The target is a putative restriction endonuclease domain-containing protein: MTSEEFYTFCQDNPTYKFERDPDGRIFVMPNTGGKTGIRNSKLNLRVGIWNEQTNAGEVFDSSTAFDLPDGSTRSPDVAWVSRERWDALTEQQQEKFPPVCPDFVIELLRADVRSPSDSLSVTKKKMTDVWIKNGCRLAWLIDPKSQTTHIFRANGEIQIIEGFDKSLSGETVLPGFTLTL

The starting binder is an antibody Fv: VH: QVQLQQSGPRLVRPSQTLSLTCAISGDSDSDELVAWSWIRQSPSRGLEWLGRTFPKLKGLNDYAVSVKSRITVNPDTSRNQFTLQLNSVTPEDTALYYCARTRHHGGDFFTFYLDYWGQGTLVTVSS VL: QSALTQPASVSGSPGQSITISCTGTSSDVGRYDYFNWYQQHPDKAPKVLLYEDSKRPSGVSSRFSGSKSGNTASLTISGLQAEDQADYHCSSHTSGSRLVFGGGTKLTVL

The predicted pose of the binder on its target:
């Protein structure tokens, strides 16, 4: 299935959330449970407040999918795209699945693992092989069960922060952004 | 338990359309996106998956390459049924036809297996 | 079909273990990691025996086990019983045909 066919397919089936891998395989993503939904909403709010104060880019929730350079279509839990890169898109590209890899993403591990794609090991691989390899500059994988955050950087570095009492930094990607979970 | 009951003509003339119906009864799993398949079996070709339909999705019918130009699989959700139409049949289409429930692996629509099967309908294509 | 190769027949005695192989012959079969197995008694519809290479549906005996190495899947039946005499079909996926079946293996219990 091509990227344009996939967009139409998603619009024709609005009650389901889909992703597409580089080979064109389609995956249905599970609905979010209440606790995960609360955490997603809070994460999006915190990035959104920082972005409204700085006007540094645009923030997206888990309902937005992005057409990535590897030919896949993916929907992170939280995404941020810089002002420069967002404004470089045409209006039509902004209306559909934007053909851009976000500069910053957050993926939130679900407390109940119903799908193999939600396991820690599978999601850690997604952070590297999907987000970082497609041009994401900073990516956070948040694991509420172990209260750890895995930070993935563009240079290939992976840092593990243990404890939600620690402050997380947007670094140079989100200047001045900090978050304590 | 899910039960699949097949119906349709058992003799079809060459060049005509083979039409079969599969009625679904019993409690179905509401937590997963299921599809419904047609399969046929003959001594010369063994088991062949023909195609599937997703009654809760639009635009995702999927057909085997060998029959793609001649096949249609349609859901009839109002009657809890689905149908097979195979156009322009030849004696090579003589086979035992099955309908089956399709289960997917972890939300992956590409890989699947067939967990409940109908009883089979032997269809003969001859003049 | 031609994408999956199974031995035409295999035999064993009650109490023995036997293994049926299923090998992908197309370059894209091994790319999709899941093989399934179906048991078919004479004049009956196939019944799913294993899915996702080795998982058993509810009600399938633990005597049936599966494994995969590369593009070859194996079904092992331990403690062979007379009622295990049946045809066994493997299936997997290709990009062109979605689901494909092997030619089937007739198991004879002597």
């Amino acid at each position: 299935m091509t990227s344009e066919e996939f967009y139409t397919f998603c619009q024709d089936n609005p009650t389901y959330k889909f992703e597409r891998d580089p080979d064109g395989r389609i995956f249905v993503m599970p609905n979010t449970g209440g606790k995960t939904g609360i955490r997603n909403s809070k994460l999006n709010l915190r990035v959104g407040i920082w972005n409204e104060q700085t006007n540094a880019g645009e923030v997206f929730d888990s309902s937005t999918a992005f057409d990535l350079p590897d030919g896949s279509t993916r929907s992170p839990d939280v995404a941020w795209v810089s002002r420069e890169r967002w404004d470089a898109l045409t209006e039509q590209q902004q209306e559909k699945f934007p053909p851009v890899c976000p500069d910053f993403v957050i993926e939130l591990l679900r407390a109940d693992v119903r799908s193999p794609s939600d396991s820690l090991s599978v999601t850690k691989k997604k952070m590297t092989d999907v987000w970082i390899k497609n041009g994401c500059r900073l990516a956070w994988l948040i694991d509420p069960k172990s209260q750890t955050t895995h930070i993935f950087r563009a240079n290939g570095e992976i840092q593990i922060i243990e404890g939600f009492d620690k402050s997380l930094s947007g670094e140079t990607v989100l200047p001045g952004f900090t978050l304590t979970l | 338990q899910v039960q699949l009951q097949q119906s349709g003509p058992r003799l079809v003339r060459p060049s005509q359309t083979l039409s079969l119906t599969c009625a679904i009864s019993g409690d179905s799993d509401s937590d997963e996106l299921v599809a419904w398949s047609w399969i046929r079996q003959s001594p010369s070709r063994g088991l062949e998956w023909l195609g599937r339909t997703f009654p809760k999705l639009k635009g995702l019918n999927d057909y085997a390459v060998s029959v793609k130009s001649r096949i249609t699989v349609n859901p009839d959700t109002s009657r809890n049924q689905f149908t097979l139409q195979l156009n322009s049949v030849t004696p090579e289409d003589t086979a035992l036809y099955y309908c089956a429930r399709t289960r997917h692996h972890g939300g992956d629509f590409f890989t699947f297996y067939l967990d409940y099967w109908g009883q089979g309908t032997l269809v003969t294509v001859s003049s | 079909q031609s994408a999956l190769t199974q031995p035409a027949s295999v035999s064993g005695s009650p109490g023995q273990s036997i293994t049926i192989s299923c090998t992908g012959t197309s370059s894209d079969v091994g790319r999709y990691d899941y093989f399934n197995w179906y048991q078919q008694h004479p004049d009956k519809a196939p019944k799913v025996l294993l899915y996702e290479d080795s998982k058993r549906p509810s009600g399938v005996s633990s005597r049936f086990s599966g494994s995969k190495s590369g593009n070859t899947a194996s079904l092992t039946i331990s403690g062979l019983q007379a009622e295990d005499q049946a045809d066994y079909h493997c299936s997997s996926h290709t990009s062109g045909s979605r689901l494909v079946f092997g030619g089937g293996t007739k198991l004879t219990v002597l």

The site has a strand at its center, including target R25, I26, F27 and V28, which meets the antibody's CDR-H3 loop. Beside it, target F9, N13 and Y16 form a patch facing CDR-H2. Antibody residues are marked VH or VL and numbered sequentially along each chain.

Every structure here, and every gain, loss or tie, is computed rather than measured. Each round mutates the best design so far, called the reference, and is compared with it.

Round 1. VH L57, in CDR-H2, rests against target N13 and Y16, while VL R31, in CDR-L1, has no stable contact. What does VH L57H + VL R31N do?

Prediction: The variant is a far poorer predicted binder, and it cannot be placed reliably on the target. A polar histidine may fit badly where leucine packed, although the VL mutation could also contribute.

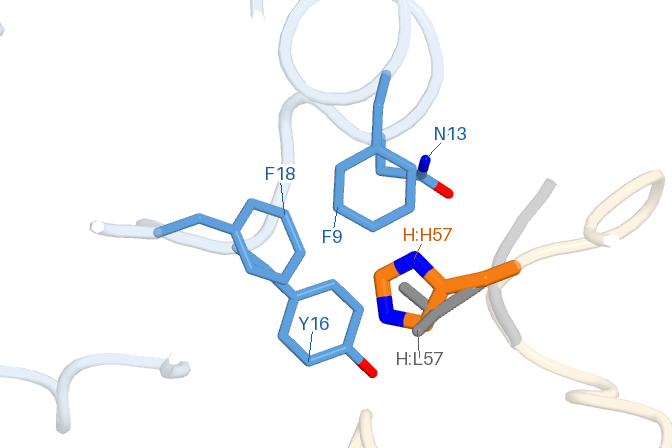
VH L57H laid onto the reference pose near target F9, N13, Y16 and F18, with the old side chain gray, the new one orange and the target blue. In every panel, a dashed line is a polar contact in that particular model; the text follows the consensus of the predictions, so the two can differ.

Round 2. In CDR-H3, VH F109 packs against target F18, I26 and V28 and makes a backbone hydrogen bond with target I26. How does VH F109D fare?

Prediction: Predicted binding is about the same, so the reference stays. The pose shifts: the aspartate lies against target F27, VH D108 takes over from VH G107 in bonding to the target V28 backbone, and VH F110 moves onto target I26 and V28. This rearrangement may compensate for the missing ring.

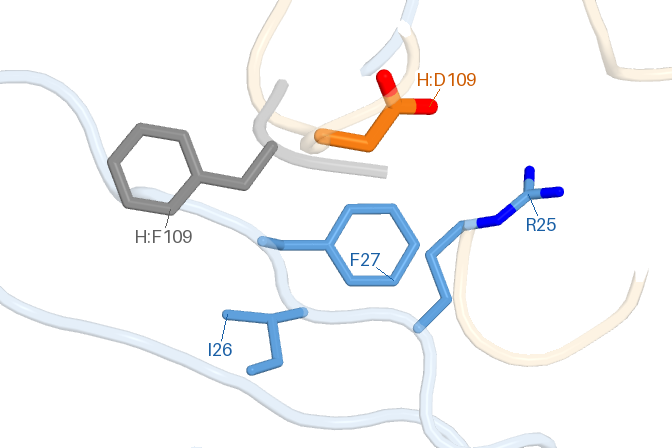
VH F109D near target R25, I26 and F27, with the old binder laid onto the new pose.

Round 3. VH D108 forms a salt bridge with target R25 and touches target F27, and VL Y32 leans on the same arginine. What follows from VH D108G + VL Y32N?

Prediction: The pair is predicted to bind worse, and its pose is uncertain. Glycine cannot form the salt bridge and asparagine lacks tyrosine's broad face, so either loss could be responsible.

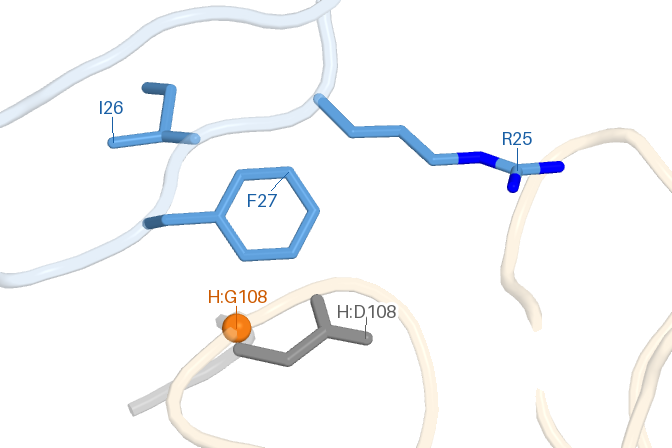
VH D108G beside target R25, I26 and F27.

Round 4. VH T111, in CDR-H3, only grazes target R25. What happens with VH T111N?

Prediction: Predicted binding is stronger, and this variant becomes the reference. The asparagine has no consistent target contact, so the contacts do not explain the gain.

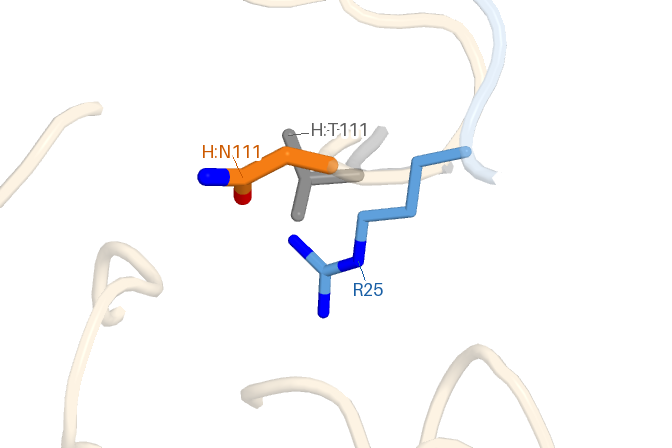
VH T111N with target R25.

Round 5. VH K58, in CDR-H2, is linked to target N13 by a backbone hydrogen bond. What is the effect of VH K58Y?

Prediction: The design is predicted to bind far worse, and no dependable pose emerges. A backbone bond need not require lysine, so perhaps the bulky ring or the lost charge disturbs how the loop sits.

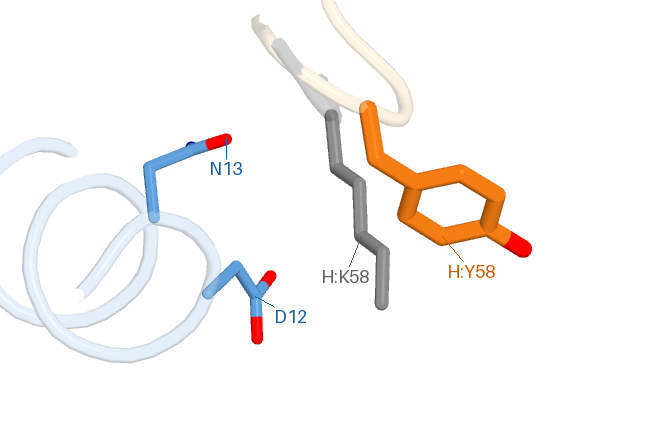
VH K58Y laid onto the reference pose, near target D12 and N13.

Round 6. In the reference, VH F110 of CDR-H3 lies against target R25 and I26. How does VH F110I compare?

Prediction: It is a much poorer predicted binder. Isoleucine keeps the contact with target R25 but loses target I26, and VH L33 parts from target Y16. A flat ring probably spans this stretch of strand better than a shorter, branched side chain.

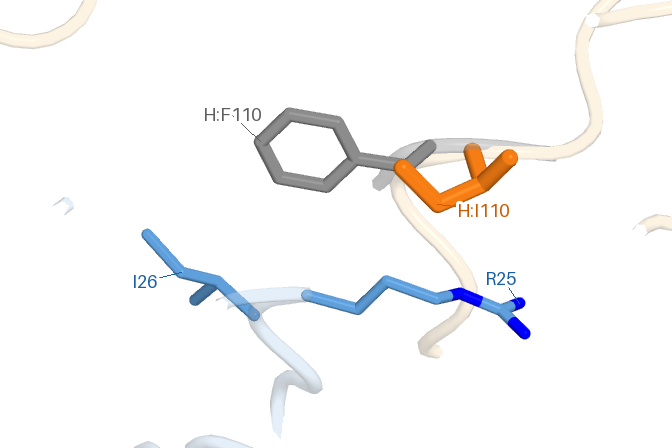
VH F110I against target R25 and I26.

Round 7. VL H93, in CDR-L3, makes no lasting contact with the target. What does VL H93S do?

Prediction: Predicted binding is essentially unchanged, and the reference is kept. Serine also stays clear of the target, which may be why the swap matters little.

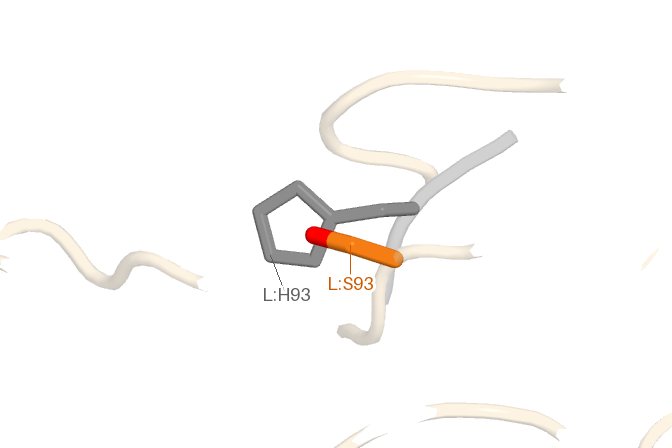
VL H93S, with no target residue close enough to draw.

Round 8. The ring of VH F109 sits among target F18, I26 and V28. What comes of VH F109L?

Prediction: This is a better predicted binder and the new reference. Leucine gives up target F18 but retains the packing against target I26 and V28, along with the backbone bond. It may fit between these aliphatic side chains more comfortably than a rigid ring does.

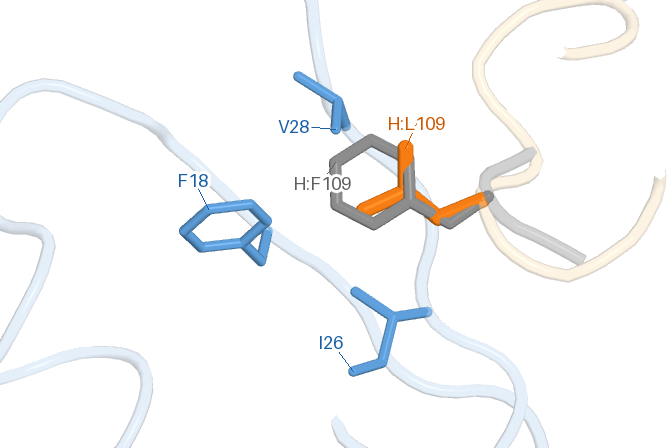
VH F109L with target F18, I26 and V28.

Round 9. VH L33, in CDR-H1, touches target Y16 and V28, and VH L60, in CDR-H2, touches target F9. How does VH L33F + VH L60V turn out?

Prediction: Predicted binding is far weaker. Both new side chains keep the same partners, and VH E32 even gains a contact with target Y16, so the contacts offer no clear cause. Crowding by phenylalanine or looser packing by valine is possible.

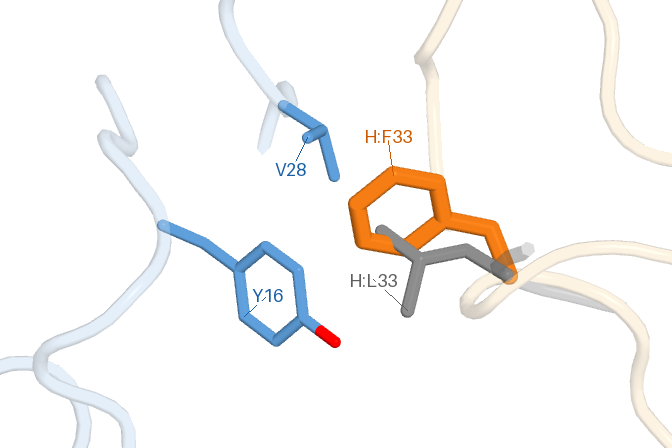
VH L33F beside target Y16 and V28.

Round 10. VH G107, in CDR-H3, bonds backbone to backbone with target V28, while VL H93 has no regular partner. What about VH G107L + VL H93S?

Prediction: The pair is predicted to bind better, and both mutations enter the reference. Leucine preserves the backbone bond and reaches target M29 and P30, though VH L33 loses touch with target V28. The added nonpolar packing is the likely cause, since VL H93S alone was neutral in round 7.

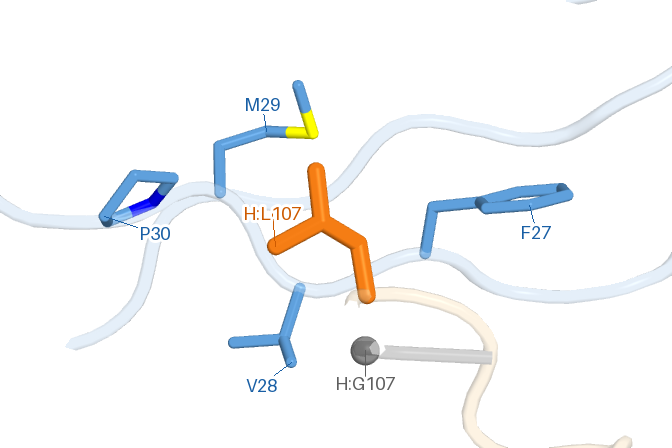
VH G107L along target F27, V28, M29 and P30.

Round 11. VH D108 pairs its negative charge with target R25 and rests on target F27. What does VH D108T change?

Prediction: The result is a far poorer predicted binder. Threonine still touches target F27, but the salt bridge is gone, as is the backbone hydrogen bond between VH F110 and target R25. VH L60 and VH L107 also lose some packing, suggesting that the charge pair steadies the wider interface.

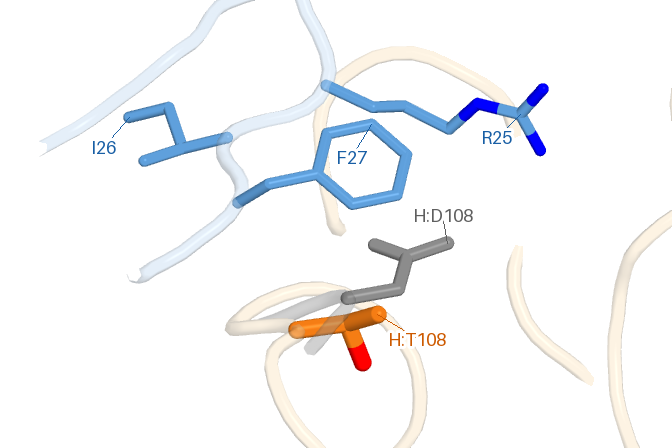
VH D108T near target R25, I26 and F27.

Round 12. In CDR-H3, VH G106 brushes target R114, while VH L109 packs against target I26 and V28. Where does VH G106D + VH L109D land?

Prediction: It is predicted to bind much worse. In a shifted pose, VH D106 gains a backbone hydrogen bond to target R114, but VH D109 leaves the strand and only skims target V122. VH L107 loses its hold on target V28, M29 and P30. A charge facing nonpolar residues may dislodge the loop, but VH D109 was tolerated in the round 2 design, so it cannot be assigned all the blame.

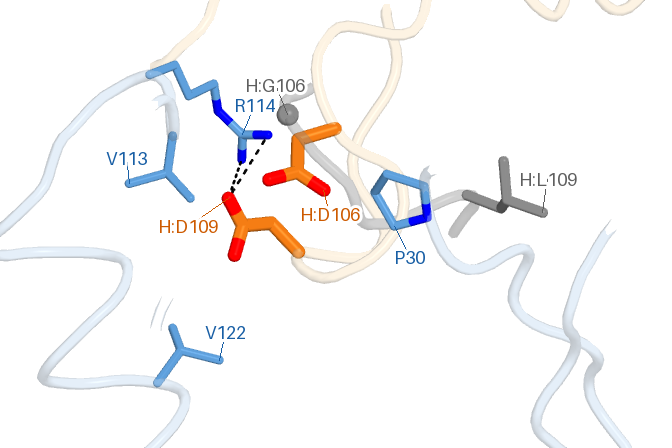
VH G106D + VH L109D near target P30, V113, R114 and V122, with the old binder laid onto the new pose.

Round 13. VH L107 covers target M29 and P30 and bonds to the target V28 backbone. How does VH L107Y do?

Prediction: Predicted binding stays about level, and the reference keeps leucine. Tyrosine retains those contacts, adds packing with target F27, S117 and D118, and hydrogen bonds to that aspartate. The cost of stripping water from polar groups may cancel the benefit.

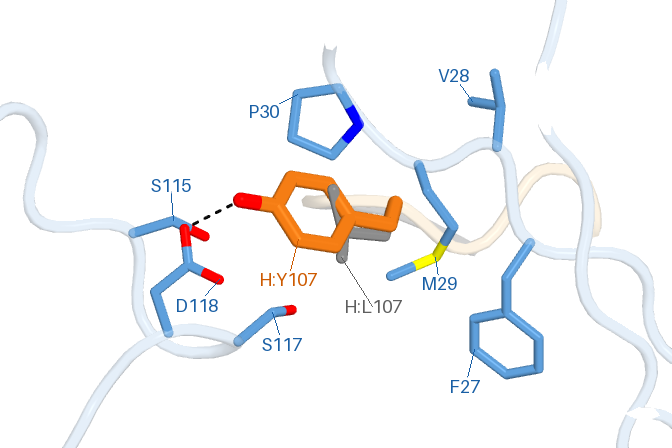
VH L107Y among target F27, V28, M29, P30, S117 and D118.

Round 14. VH L109 sits against target I26 and V28, and VL T94, in CDR-L3, just reaches target R25. What results from VH L109F + VL T94S?

Prediction: Predicted binding is much weaker. Phenylalanine regains target F18 and serine makes no steady contact, while VH L60 loses target I26 and VH F110 loses its hydrogen bond to target R25. This agrees with the preference for leucine in round 8, though the serine may add to the drop.

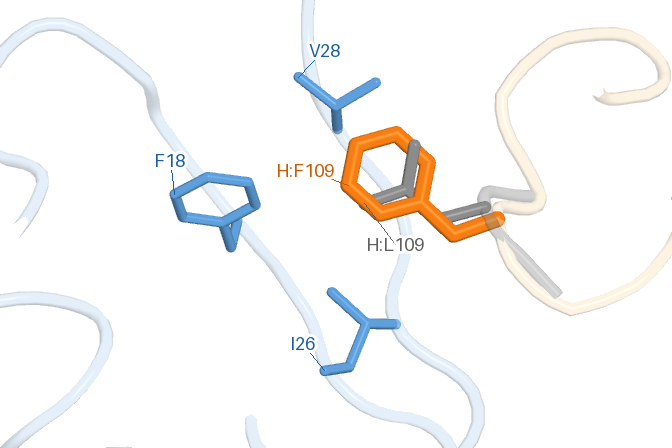
VH L109F with target F18, I26 and V28.

Round 15. VH D108 meets target R25 through a salt bridge and target F27 through packing. What happens with VH D108L?

Prediction: This variant is predicted to bind far worse. Leucine touches both target residues, but it cannot form the salt bridge, and the hydrogen bond between VH F110 and target R25 disappears. Nonpolar contact apparently cannot stand in for the charge.

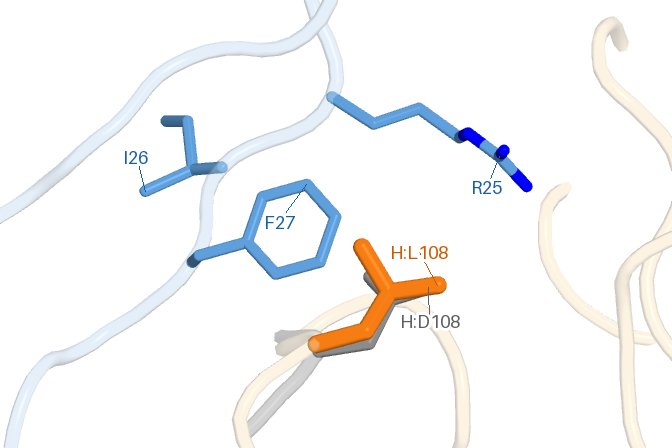
VH D108L beside target R25, I26 and F27.

Round 16. VH K56, in CDR-H2, lightly touches target N13 and Y16, and VH N111 now grazes target R25. What does VH K56W + VH N111E do?

Prediction: The combination is a poorer predicted binder. Tryptophan packs against target Y16 and glutamate forms a salt bridge with target R25. VL R31 pairs with target D21 but also comes close to the like charge of target R25, and VH L107 loses target M29. These costs may outweigh the new contacts, although the two mutations cannot be judged separately.

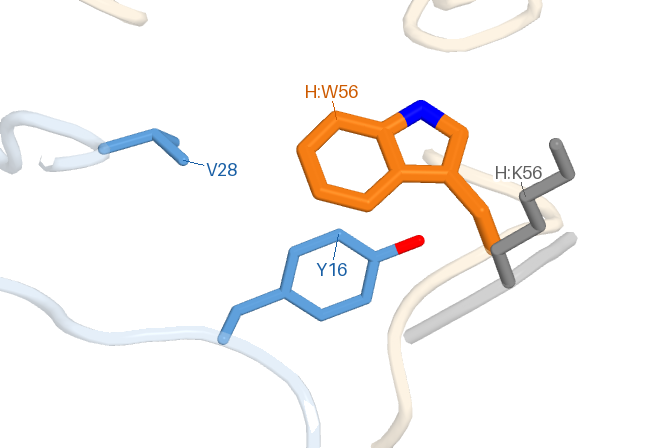
VH K56W near target Y16 and V28.

The best design of the series carries VH G107L + VH F109L + VH T111N + VL H93S. It is a far better predicted binder than the start, with a confidently modelled interface.

Its sequence is: VH: QVQLQQSGPRLVRPSQTLSLTCAISGDSDSDELVAWSWIRQSPSRGLEWLGRTFPKLKGLNDYAVSVKSRITVNPDTSRNQFTLQLNSVTPEDTALYYCARTRHHGLDLFNFYLDYWGQGTLVTVSS VL: QSALTQPASVSGSPGQSITISCTGTSSDVGRYDYFNWYQQHPDKAPKVLLYEDSKRPSGVSSRFSGSKSGNTASLTISGLQAEDQADYHCSSSTSGSRLVFGGGTKLTVL

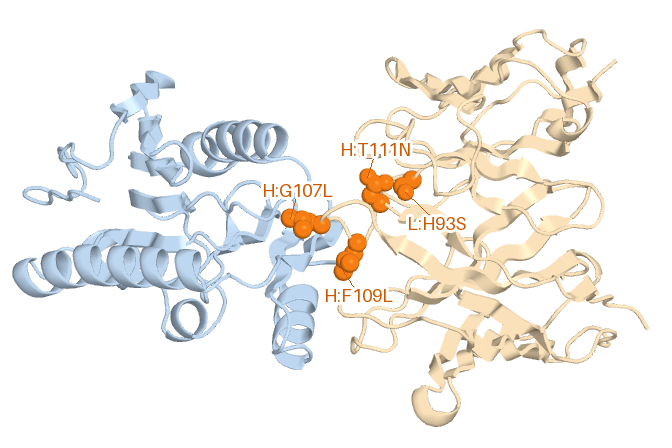
The final complex, with the target pale blue, the binder pale orange and the side chains that differ from the start shown as orange spheres.

What does this target want from a binder? The predictions favor a CDR-H3 that pairs its backbone with target I26 and V28 and matches the side chains along that strand. At VH 107, leucine or tyrosine reaches target M29 and P30. At VH 108, aspartate pairs with target R25. Leucine is preferred to phenylalanine at VH 109, and phenylalanine to isoleucine at VH 110. Asparagine is favored over threonine at VH 111, for no reason evident in the contacts.

Around that core, the best model sets leucines at VH 33, 57 and 60 against the patch containing target F9 and Y16, and keeps the backbone bond between VH K58 and target N13. VL Y32 hydrogen bonds to target D23, and VL D33 offers another negative charge to target R25.

The predictions argue against removing the charge at VH 108 or placing tyrosine at VH 58. Less directly, since the evidence comes from paired mutations, they also discourage altering the CDR-H1 and CDR-H2 leucines or adding aspartates at VH 106 and 109 together. Extra contacts alone do not ensure stronger predicted binding, especially when they come at the expense of those along the strand.